Antibody substitutions against ribosomal protein eS24

The target is small ribosomal subunit protein eS24 from Methanosarcinales: MDINITEDKNNALLNRREVKFAATFEGATPSRIDVKNRLAAMLNVPLELVILQKFDNSYGMSAAEGYAKIYEDADRMKVVEKEYVLKRNELPEPEVEEEASEEAEAAEDSE

The starting antibody Fv, with its heavy (HC) and light (LC) chains each numbered sequentially, is: VH: QVQLQESGAELVRPGASVKLSCKASGYTYTFYFMNWVKQRPGQGLEWIGNIVILYAIANYNQKFKDKATLTVDKSSNTAYIQLSSPTSEDSAVYYCTRTYSKEDYWGQGTTLTVSA VL: DIQLTQSPALMSASPGEKVTMTCSASSSVMWMYWYQQKPRSSPKPWIYLASKLYSGVPARFSGSGSGTSYSLTISSMEAEDAATYYCQQISFGSATFGGGTKLELK

Modelled complex:
């Protein structure tokens, strides 16, 4: 999976970085946790402060577009973000082995 | 509180692989990247790379990608840097750091000496 | 990669003098960090996100800048401020340090 950052903005009012990106991949669409992991590693930011807001497949293509928010700290993130967004972005406990695949040794974000 | 405790000073011969450690304490579960930084005597700071302890995903400065290998032990919350085929150029203090926003933690540094 | 150039490499200041040092980036960066390092000690966090002081840093210190140009200022030099100061940026899977500014007491 290759990620290309298309916009990278600092939002001083909300104390967060706002990132738009495009992803290309081979085969099945990557999971949201795989995307978060790759994006966090690419940007050298803490995974727990990354909110993946959107990740939309291009219909019939191995490509997707996404929007993520990266907060300065957890307190600010919890004040600004709506609860359903926070819940959808929760990181699983670290006991995860894998899963349907070995990539990123990722914990599922959705469950 | 997060604390970073590095392994003790090392003296190695050229070519003998060496592995330095950095134990993080303060919580059993972290999503922050542990960074490794090199400082040769009288020189500035160089970033080697980082690794997230939970997922063992590493990123490297291109300059160090054939020199350094970053690993973790999740059960002990410890990060490692292994230096391949050390030379005198690798003699330095090696720091582990965890930096983001208002949170910044540095280990005490590990002095590596590669004898001629 | 983004390169950070600190100027001057070496400077002196008398007690009470205002000190300003700079950090220039080869391309626009966000979240600049500054560190103070004294001989035989590890670097100490000093300024984060370009302008915010870490806990315990004296109020005479300030940071400013955006884009490609950043600075650290000491409003009134104290003897304890003699040290080497490094700027750092973290972007796109990379972290870069400047070469440092050594500040000596005159």
């Amino acid at each position: 999976m290759d990620i290309n950052i298309t916009e990278d903005k600092n939002n001083a009012l909300l104390n967060r970085r706002e990132v738009k990106f495009a992803a290309t991949f081979e085969g099945a669409t990557p999971s949201r946790i795989d995307v978060k992991n790759r994006l966090a590693a690419m940007l050298n930011v803490p995974l727990e402060l990354v909110i993946l807001q959107k990740f939309d497949n291009s219909y019939g293509m191995s490509a997707a577009e996404g929007y993520a928010k990266i907060y300065e700290d957890a307190d600010r993130m919890k004040v600004v973000e709506k609860e359903y967004v926070l819940k959808r972005n929760e990181l699983p406990e670290p006991e995860v082995e894998e899963e349907a695949s070995e990539e990123a040794e990722a914990a599922e974000d959705s469950e | 509180q997060v604390q970073l405790q590095e392994s003790g000073a090392e003296l190695v011969r050229p070519g003998a692989s060496v592995k330095l450690s950095c134990k993080a304490s303060g919580y059993t579960y972290t999503f922050y990247f542990m960074n490794w930084v090199k400082q040769r005597p009288g020189q500035g700071l160089e970033w080697i790379g980082n690794i997230v302890i939970l997922y063992a995903i590493a990123n490297y400065n291109q300059k160090f990608k054939d020199k350094a290998t970053l690993t973790v032990d999740k059960s002990s919350n410890t990060a490692y840097i292994q230096l391949s085929s050390p030379t005198s150029e690798d003699s330095a203090v090696y720091y582990c750091t965890r930096t983001y926003s208002k949170e910044d933690y540095w280990g005490q540094g590990t002095t590596l000496t590669v004898s001629a | 990669d983004i390169q950070l150039t600190q100027s001057p490499a070496l400077m002196s200041a008398s007690p009470g003098e205002k000190v300003t040092m700079t950090c220039s980036a080869s391309s626009s960066v966000m979240w600049m960090y500054w560190y103070q390092q004294k001989p035989r000690s590890s670097p100490k966090p000093w300024i984060y996100l370009a302008s915010k002081l870490y806990s315990g840093v004296p109020a005479r210190f300030s940071g400013s800048g955006s884009g490609t140009s950043y600075s650290l200022t000491i409003s009134s030099m104290e003897a304890e401020d003699a040290a080497t100061y490094y700027c750092q940026q973290i972007s796109f899977g990379s972290a870069t340090f400047g070469g440092g500014t050594k500040l000596e007491l005159k």

Nothing here is measured at the bench, and all structures and effects on binding are a model's predictions.

What does HC K102I + LC I90R do to the starting design, where HC K102 rests against target D73 and LC I90 against target N44? Predicted binding is reduced, and the starting design remains the incumbent. The mutant cannot be placed reliably on the target. Removing a positive charge beside an aspartate could be costly, as could crowding N44 with arginine, but the effects cannot be separated.

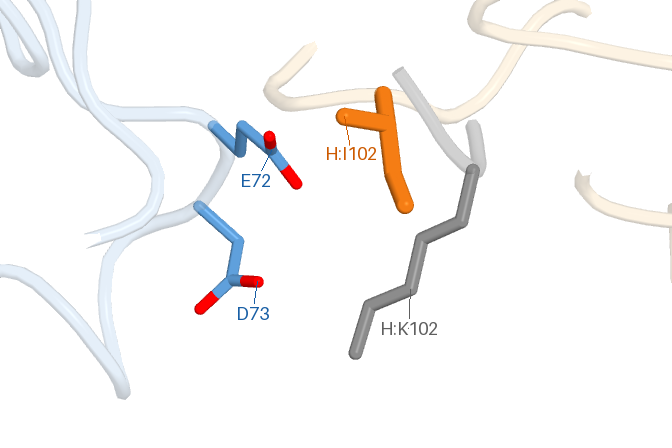
HC K102I is laid onto the earlier pose near target E72 and D73, with the old side chain gray, the new one orange and target residues blue. Only one of the repeated predictions is pictured each time, with dashes for its possible hydrogen bonds; the text counts only contacts that most of the models share.

How does HC F33R fare, given that this CDR-H1 phenylalanine lies against target A40, A41 and V45? The substitution is expected to hurt, and no dependable binding position emerges. Those small nonpolar residues offer nothing to pair with a charge, which probably makes arginine a poor fit.

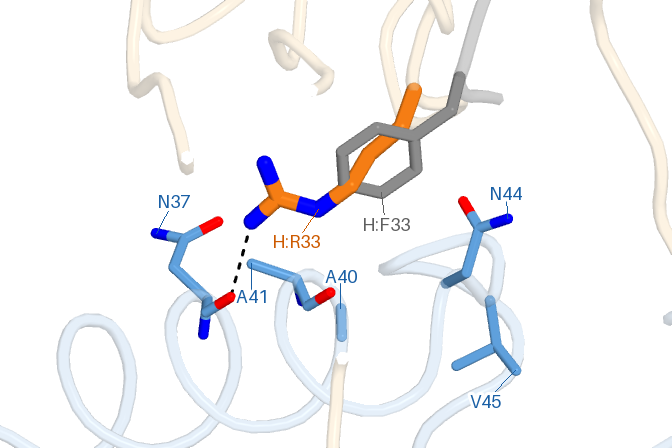
HC F33R is shown with target A40, A41, N44 and V45.

LC G93 in CDR-L3 makes a main-chain hydrogen bond with the backbone of target M42, so what follows from LC G93V? Predicted binding is reduced, with the mutant's placement uncertain. Valine branches right beside the backbone and may disturb the loop shape that this bond requires.

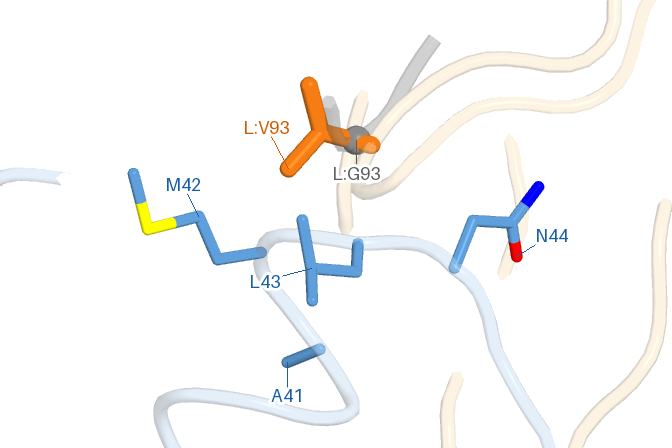
LC G93V is laid onto the earlier pose beside target A41, M42, L43 and N44.

What about HC Y29F + HC N50H + HC L54P + LC S94A? HC Y29 leans on target P94, which HC L54 just grazes, while HC N50 hydrogen-bonds to target N44 and LC S94 brushes it. The set is expected to hurt and yields no trustworthy complex. Histidine might spoil the bond to N44, or proline might distort CDR-H2, but neither is tested alone.

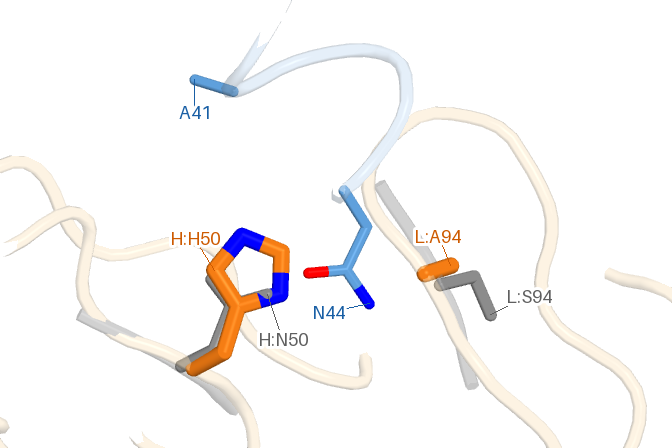
HC N50H + LC S94A is laid onto the earlier pose near target A41 and N44.

Where does HC Y29E + HC F33V + HC L54W + HC I57T lead? The old residues meet target P94 (HC Y29 and, faintly, HC L54), the A40, A41 and V45 patch (HC F33), and N37 (HC I57). Predicted binding is essentially unchanged, so the incumbent stays. HC W54 now lies against P94, HC T57 hydrogen-bonds to N37 and HC V33 meets N44. However, HC E29 sits close to the like charge of target E48, and HC S101 loses its hydrogen bond to the backbone of target E72. Gains and losses may cancel.

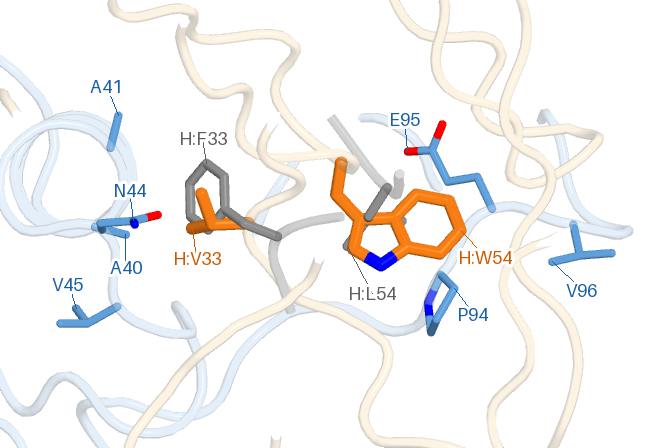
HC F33V + HC L54W is shown with target A40, A41, N44, V45 and P94.

How does HC F33W + HC S101P + HC K102S + LC G93T compare? These positions hold, in order, the target's patch around A41, its E72, its D73 and the backbone of its M42. Predicted binding is reduced, and the model settles on no convincing arrangement. Threonine branches like the valine tried at LC 93, and proline cannot donate a hydrogen bond as serine can, though any of the substitutions could be responsible.

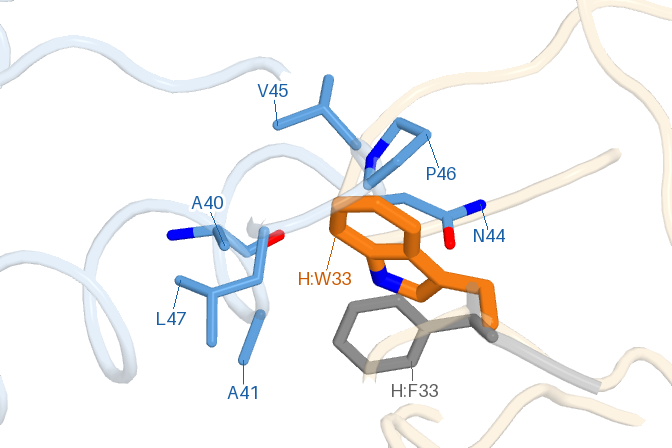
HC F33W is laid onto the earlier pose among target A40, A41, N44, V45, P46 and L47.

HC Y32 sits against target P46 and E48, so what does HC Y32K do? It leaves predicted binding about the same, and the incumbent keeps its tyrosine. The lysine forms a salt bridge with E48, but the P46 contact goes and the binder shifts. The charge pair seems only to make up for what the ring provided.

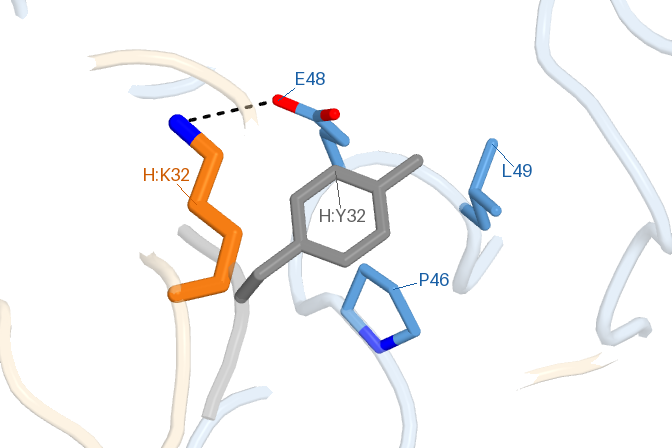
HC Y32K is shown with target P46, E48 and L49.

What happens with HC Y29N, at the tyrosine that leans on target P94? This one is expected to hurt, and the mutant's position on the target is unresolved. The contacts do not explain why, since the mutant carrying HC Y29E also gives up the ring and holds level, albeit with other substitutions present.

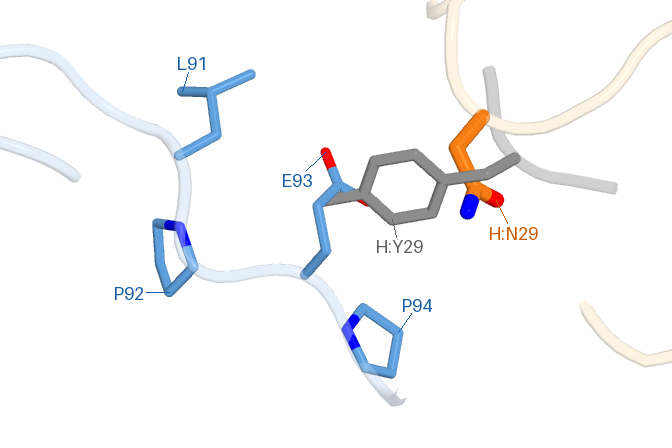
HC Y29N is shown near target L91, P92, E93 and P94.

What comes of HC F33R + LC W31S + LC K52T + LC I90M? HC F33 covers the target's nonpolar patch, LC W31 touches target R17, LC K52 forms a salt bridge with target E72, and LC I90 meets target N44. Predicted binding is reduced, without a credible placement. HC F33R is already unfavorable alone, so little can be learned about the LC substitutions.

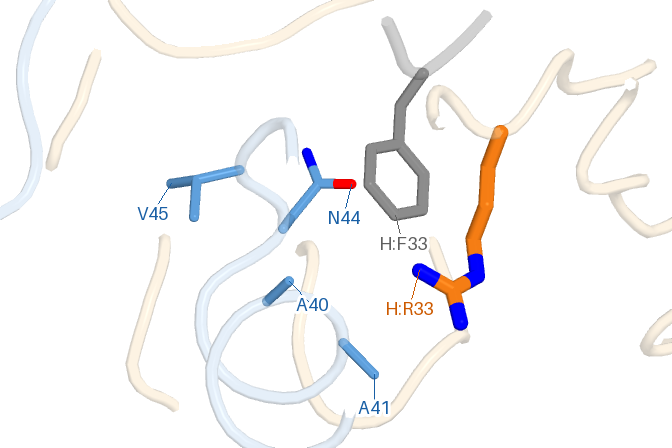
HC F33R is shown beside target A40, A41, N44 and V45.

What is the effect of HC Y29F + LC F92L, where HC Y29 touches target P94 and LC F92 touches target I5 and L43? Predicted binding is greatly improved, and this mutant becomes the incumbent. LC L92 keeps I5 and trades L43 for M42. HC F29 makes no lasting target contact, but HC T28 takes over at P94, HC F31 adds a main-chain hydrogen bond with target E48, and HC N50 nestles against N44. Lost are the HC S101 bond to E72 and the contacts of LC W31 with R17 and HC Y55 with target L47. Leucine may fit its nonpolar site better, or CDR-H1 may settle more favorably, so the credit belongs to the pair.

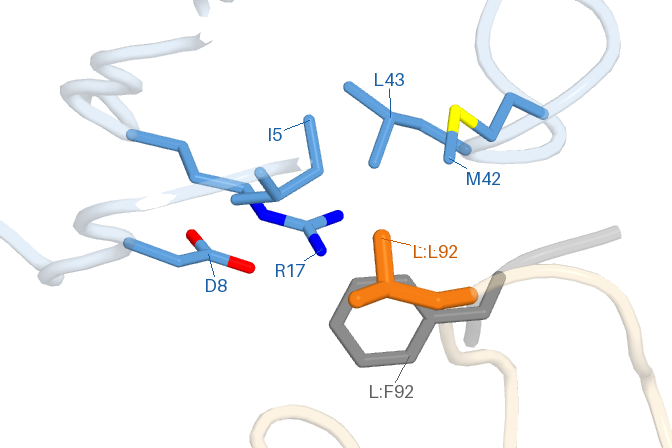
LC F92L is shown with target I5, D8, R17, M42 and L43.

How does HC I57E + LC W31Y + LC S91G + LC A95V fare against this incumbent? HC I57 now lies along target N37, R38 and A41, while the LC residues only skim target N10, M42 and N44, respectively. Predicted binding is improved, and all four are carried forward. HC E57 keeps the isoleucine's contacts and adds a salt bridge with R38, and LC Y31 hydrogen-bonds to target R17 and rests against it. LC G91 and LC V95 remain marginal, and HC Y55 loses its contact with target D34 and its backbone bond to N37. Giving the target's arginines polar partners is a plausible source of the gain.

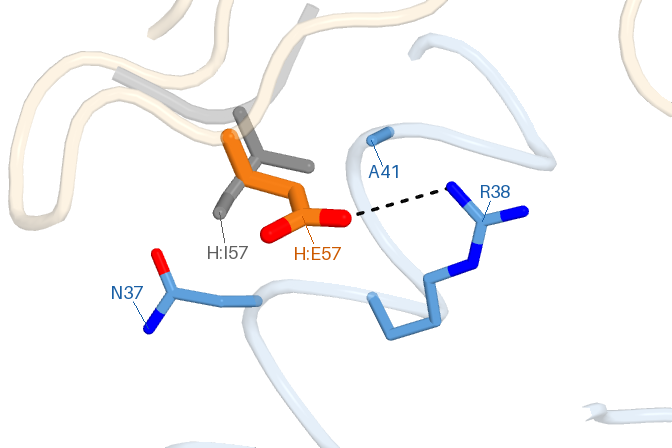
HC I57E is shown with target N37, R38 and A41.

What does HC T30L + HC E57S + LC L49F + LC L92G bring? HC T30 grazes target L47 and P94, HC E57 pairs with target R38, LC L49 brushes target E72, and LC L92 rests on target I5 and M42. The combination is expected to hurt, and the binder adopts a different pose. LC F49 reaches target P46, L49 and D73, but HC S57 offers R38 only a hydrogen bond, while HC L30 and LC G92 make only glancing contact with target N37 and L43. Giving up the salt bridge and the leucine probably outweighs the new ring's contacts.

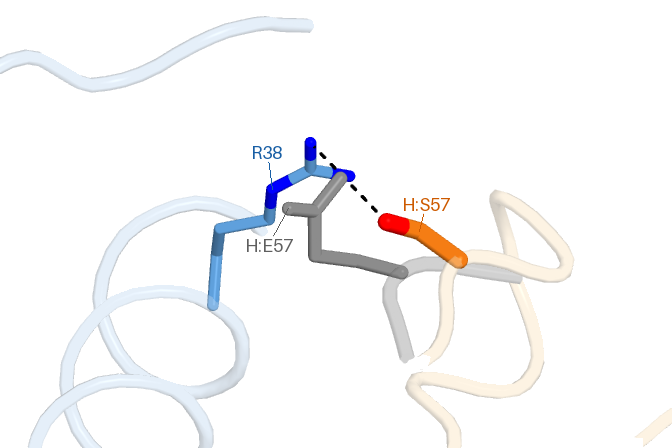
HC E57S is shown near target R38, with the old binder laid onto the new pose.

How does HC F31M + HC N59S turn out? HC F31 makes main-chain hydrogen bonds with target L47 and E48 and lies against E48 and L91, while HC N59 lightly touches target A41 and M42. Predicted binding is sharply reduced. HC M31 merely grazes L47, HC S59 has no stable contact, HC L54 leaves target I33 and P92, and LC L92 leaves M42. The ring may hold its own backbone in place for bonding, though HC N59S could share the blame.

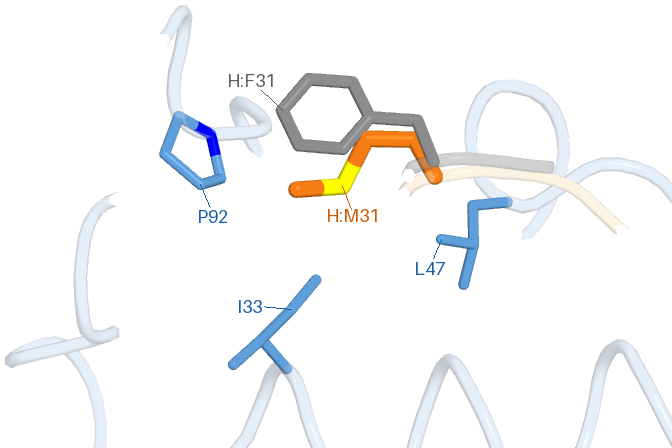
HC F31M is shown with target I33, L47 and P92, with the old binder laid onto the new pose.

What about HC F33L + HC L54V, when HC F33 now covers target N44, V45 and P46, and HC L54 sits among target I33, L47 and P92? These are expected to hurt badly. HC L33 meets target A40 and N44, and HC V54 only skims target N37. HC F31 loses E48 and HC V52 loses L47, although a few contacts appear elsewhere, including the HC S101 bond to E72. The smaller side chains probably fill these sites less well.

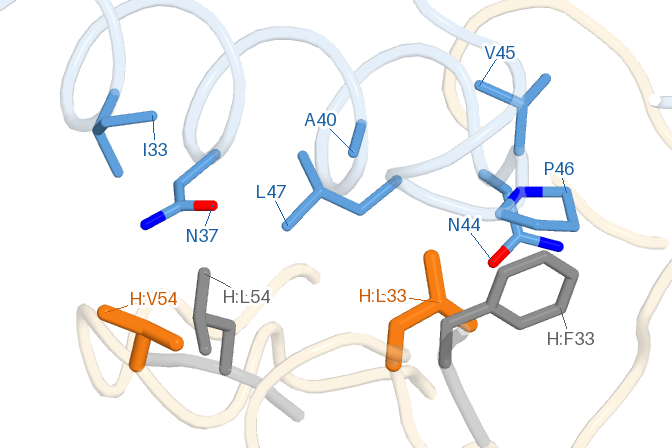
HC F33L + HC L54V is shown with target I33, N37, A40, N44, V45, P46 and L47.

What results from HC L54I + LC Y31F, with HC L54 in that same nonpolar cluster and LC Y31 hydrogen-bonded to target R17? Predicted binding is again much reduced. HC I54 moves to target N37, and LC F31 touches R17 and V45 without the hydroxyl's bond. LC M30 gains a backbone bond to R17 and HC S101 regains E72, but HC V52 loses A40 and L47, and HC F31 loses its bond with E48. Isoleucine, like valine, branches early and may not reach as leucine does, although neither is tested alone.

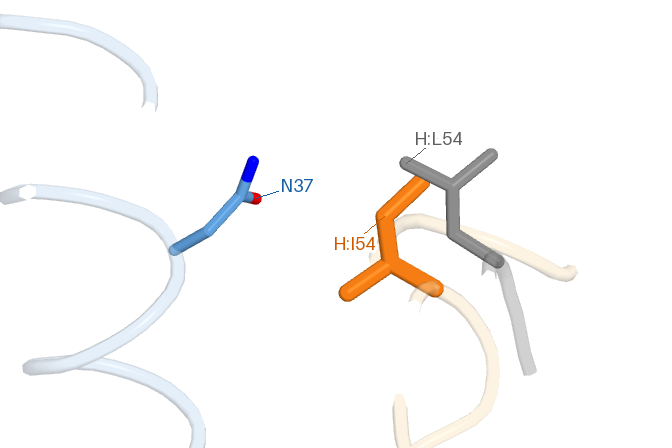
HC L54I is shown near target N37, with the old binder laid onto the new pose.

HC V52 in CDR-H2 lies against target A40, A41 and L47, so what does HC V52Y do? Predicted binding is reduced by a wide margin. The tyrosine keeps the alanines but loses L47. HC N35 and HC N50 lose hydrogen bonds to target N44 and the A41 backbone, respectively, and HC L54 leaves I33. The ring is probably too bulky here, and CDR-H3's added contacts with target E72 and D73 do not compensate.

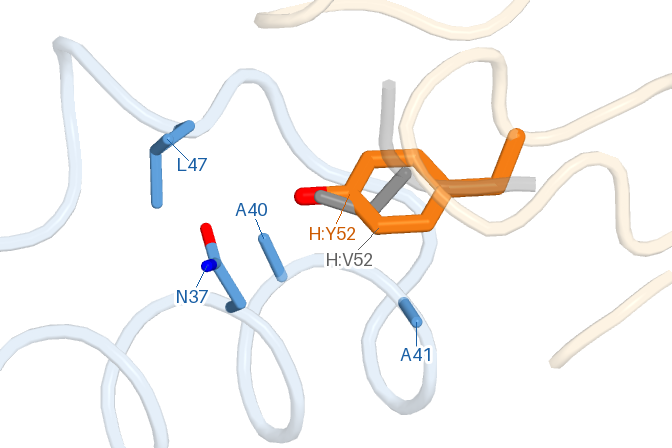
HC V52Y is shown with target N37, A40, A41 and L47.

What is the effect of LC G93M, at the glycine whose main chain bonds to target M42? The substitution is expected to help, and the mutant becomes the incumbent. Methionine keeps that bond and lays its side chain against M42. HC N59 gains hydrogen bonds to target R38 and the A41 backbone, and HC Y55 regains its backbone bond to N37, while LC M30 leaves target D8. An unbranched side chain may fit where valine does not, though valine was tried on the starting design.

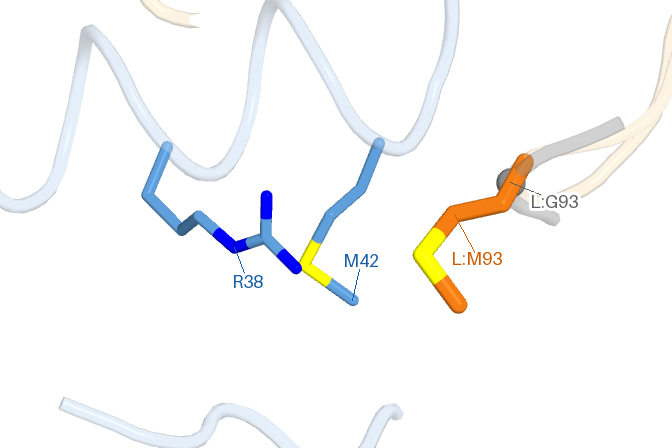
LC G93M is shown with target R38 and M42.

What happens with HC E57I, where the glutamate lies along target N37, R38 and A41 and forms a salt bridge with R38? Predicted binding is strongly reduced, and the glutamate stays. Isoleucine hardly reaches N37, HC N59 loses its bonds to R38 and A41, and HC N50 no longer nestles against N44. This single reversal shows that the glutamate matters in the model, probably because its charge pair steadies the neighboring contacts.

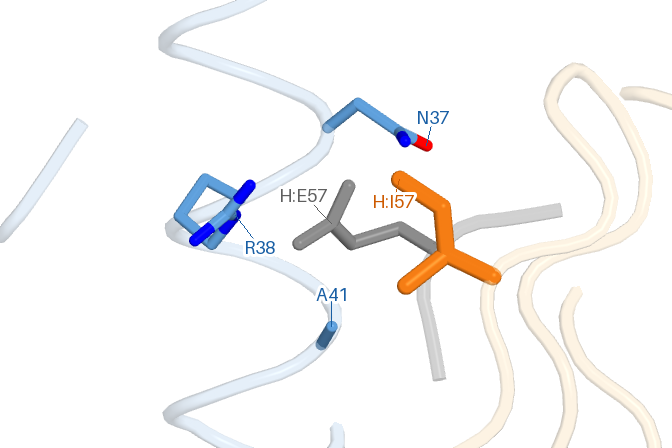
HC E57I is shown with target N37, R38 and A41.

The best design overall carries HC Y29F + HC I57E + LC W31Y + LC S91G + LC F92L + LC G93M + LC A95V. Its modelled interface is confident, and its predicted binding is far better than that of the starting design.

Its sequence is: VH: QVQLQESGAELVRPGASVKLSCKASGYTFTFYFMNWVKQRPGQGLEWIGNIVILYAEANYNQKFKDKATLTVDKSSNTAYIQLSSPTSEDSAVYYCTRTYSKEDYWGQGTTLTVSA VL: DIQLTQSPALMSASPGEKVTMTCSASSSVMYMYWYQQKPRSSPKPWIYLASKLYSGVPARFSGSGSGTSYSLTISSMEAEDAATYYCQQIGLMSVTFGGGTKLELK

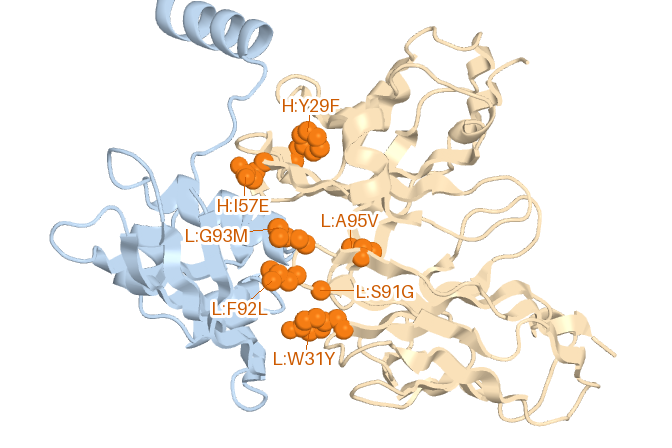
The final complex is shown with the target pale blue, the binder pale orange and side chains that differ from the start as orange spheres.

The predictions favor a binder that closely follows the target from I33 to L49. On the helix, they favor glutamate at HC 57 opposite target R38, compact valine at HC 52 against target A40, A41 and L47, and leucine at HC 54 reaching target I33, L47 and P92. Aromatic residues at HC 31, 32, 33 and 100 cover the target from N44 to L49, with HC F31 also bonding through its backbone, and asparagines at HC 35, 50 and 59 supply hydrogen bonds to target N44, A41 and R38. Around target M42, the favored residues are leucine at LC 92 and methionine at LC 93, with tyrosine at LC 31 against target R17.

The predictions argue against arginine at HC 33, a bulky ring at HC 52, asparagine at HC 29, loss of the acid at HC 57 and valine at LC 93. Evidence from combined substitutions also cautions against replacing HC F31, putting valine or isoleucine at HC 54, or stripping the side chain from LC 92. Extra contacts with target E72 and D73 are not expected to repay a looser fit along the helix.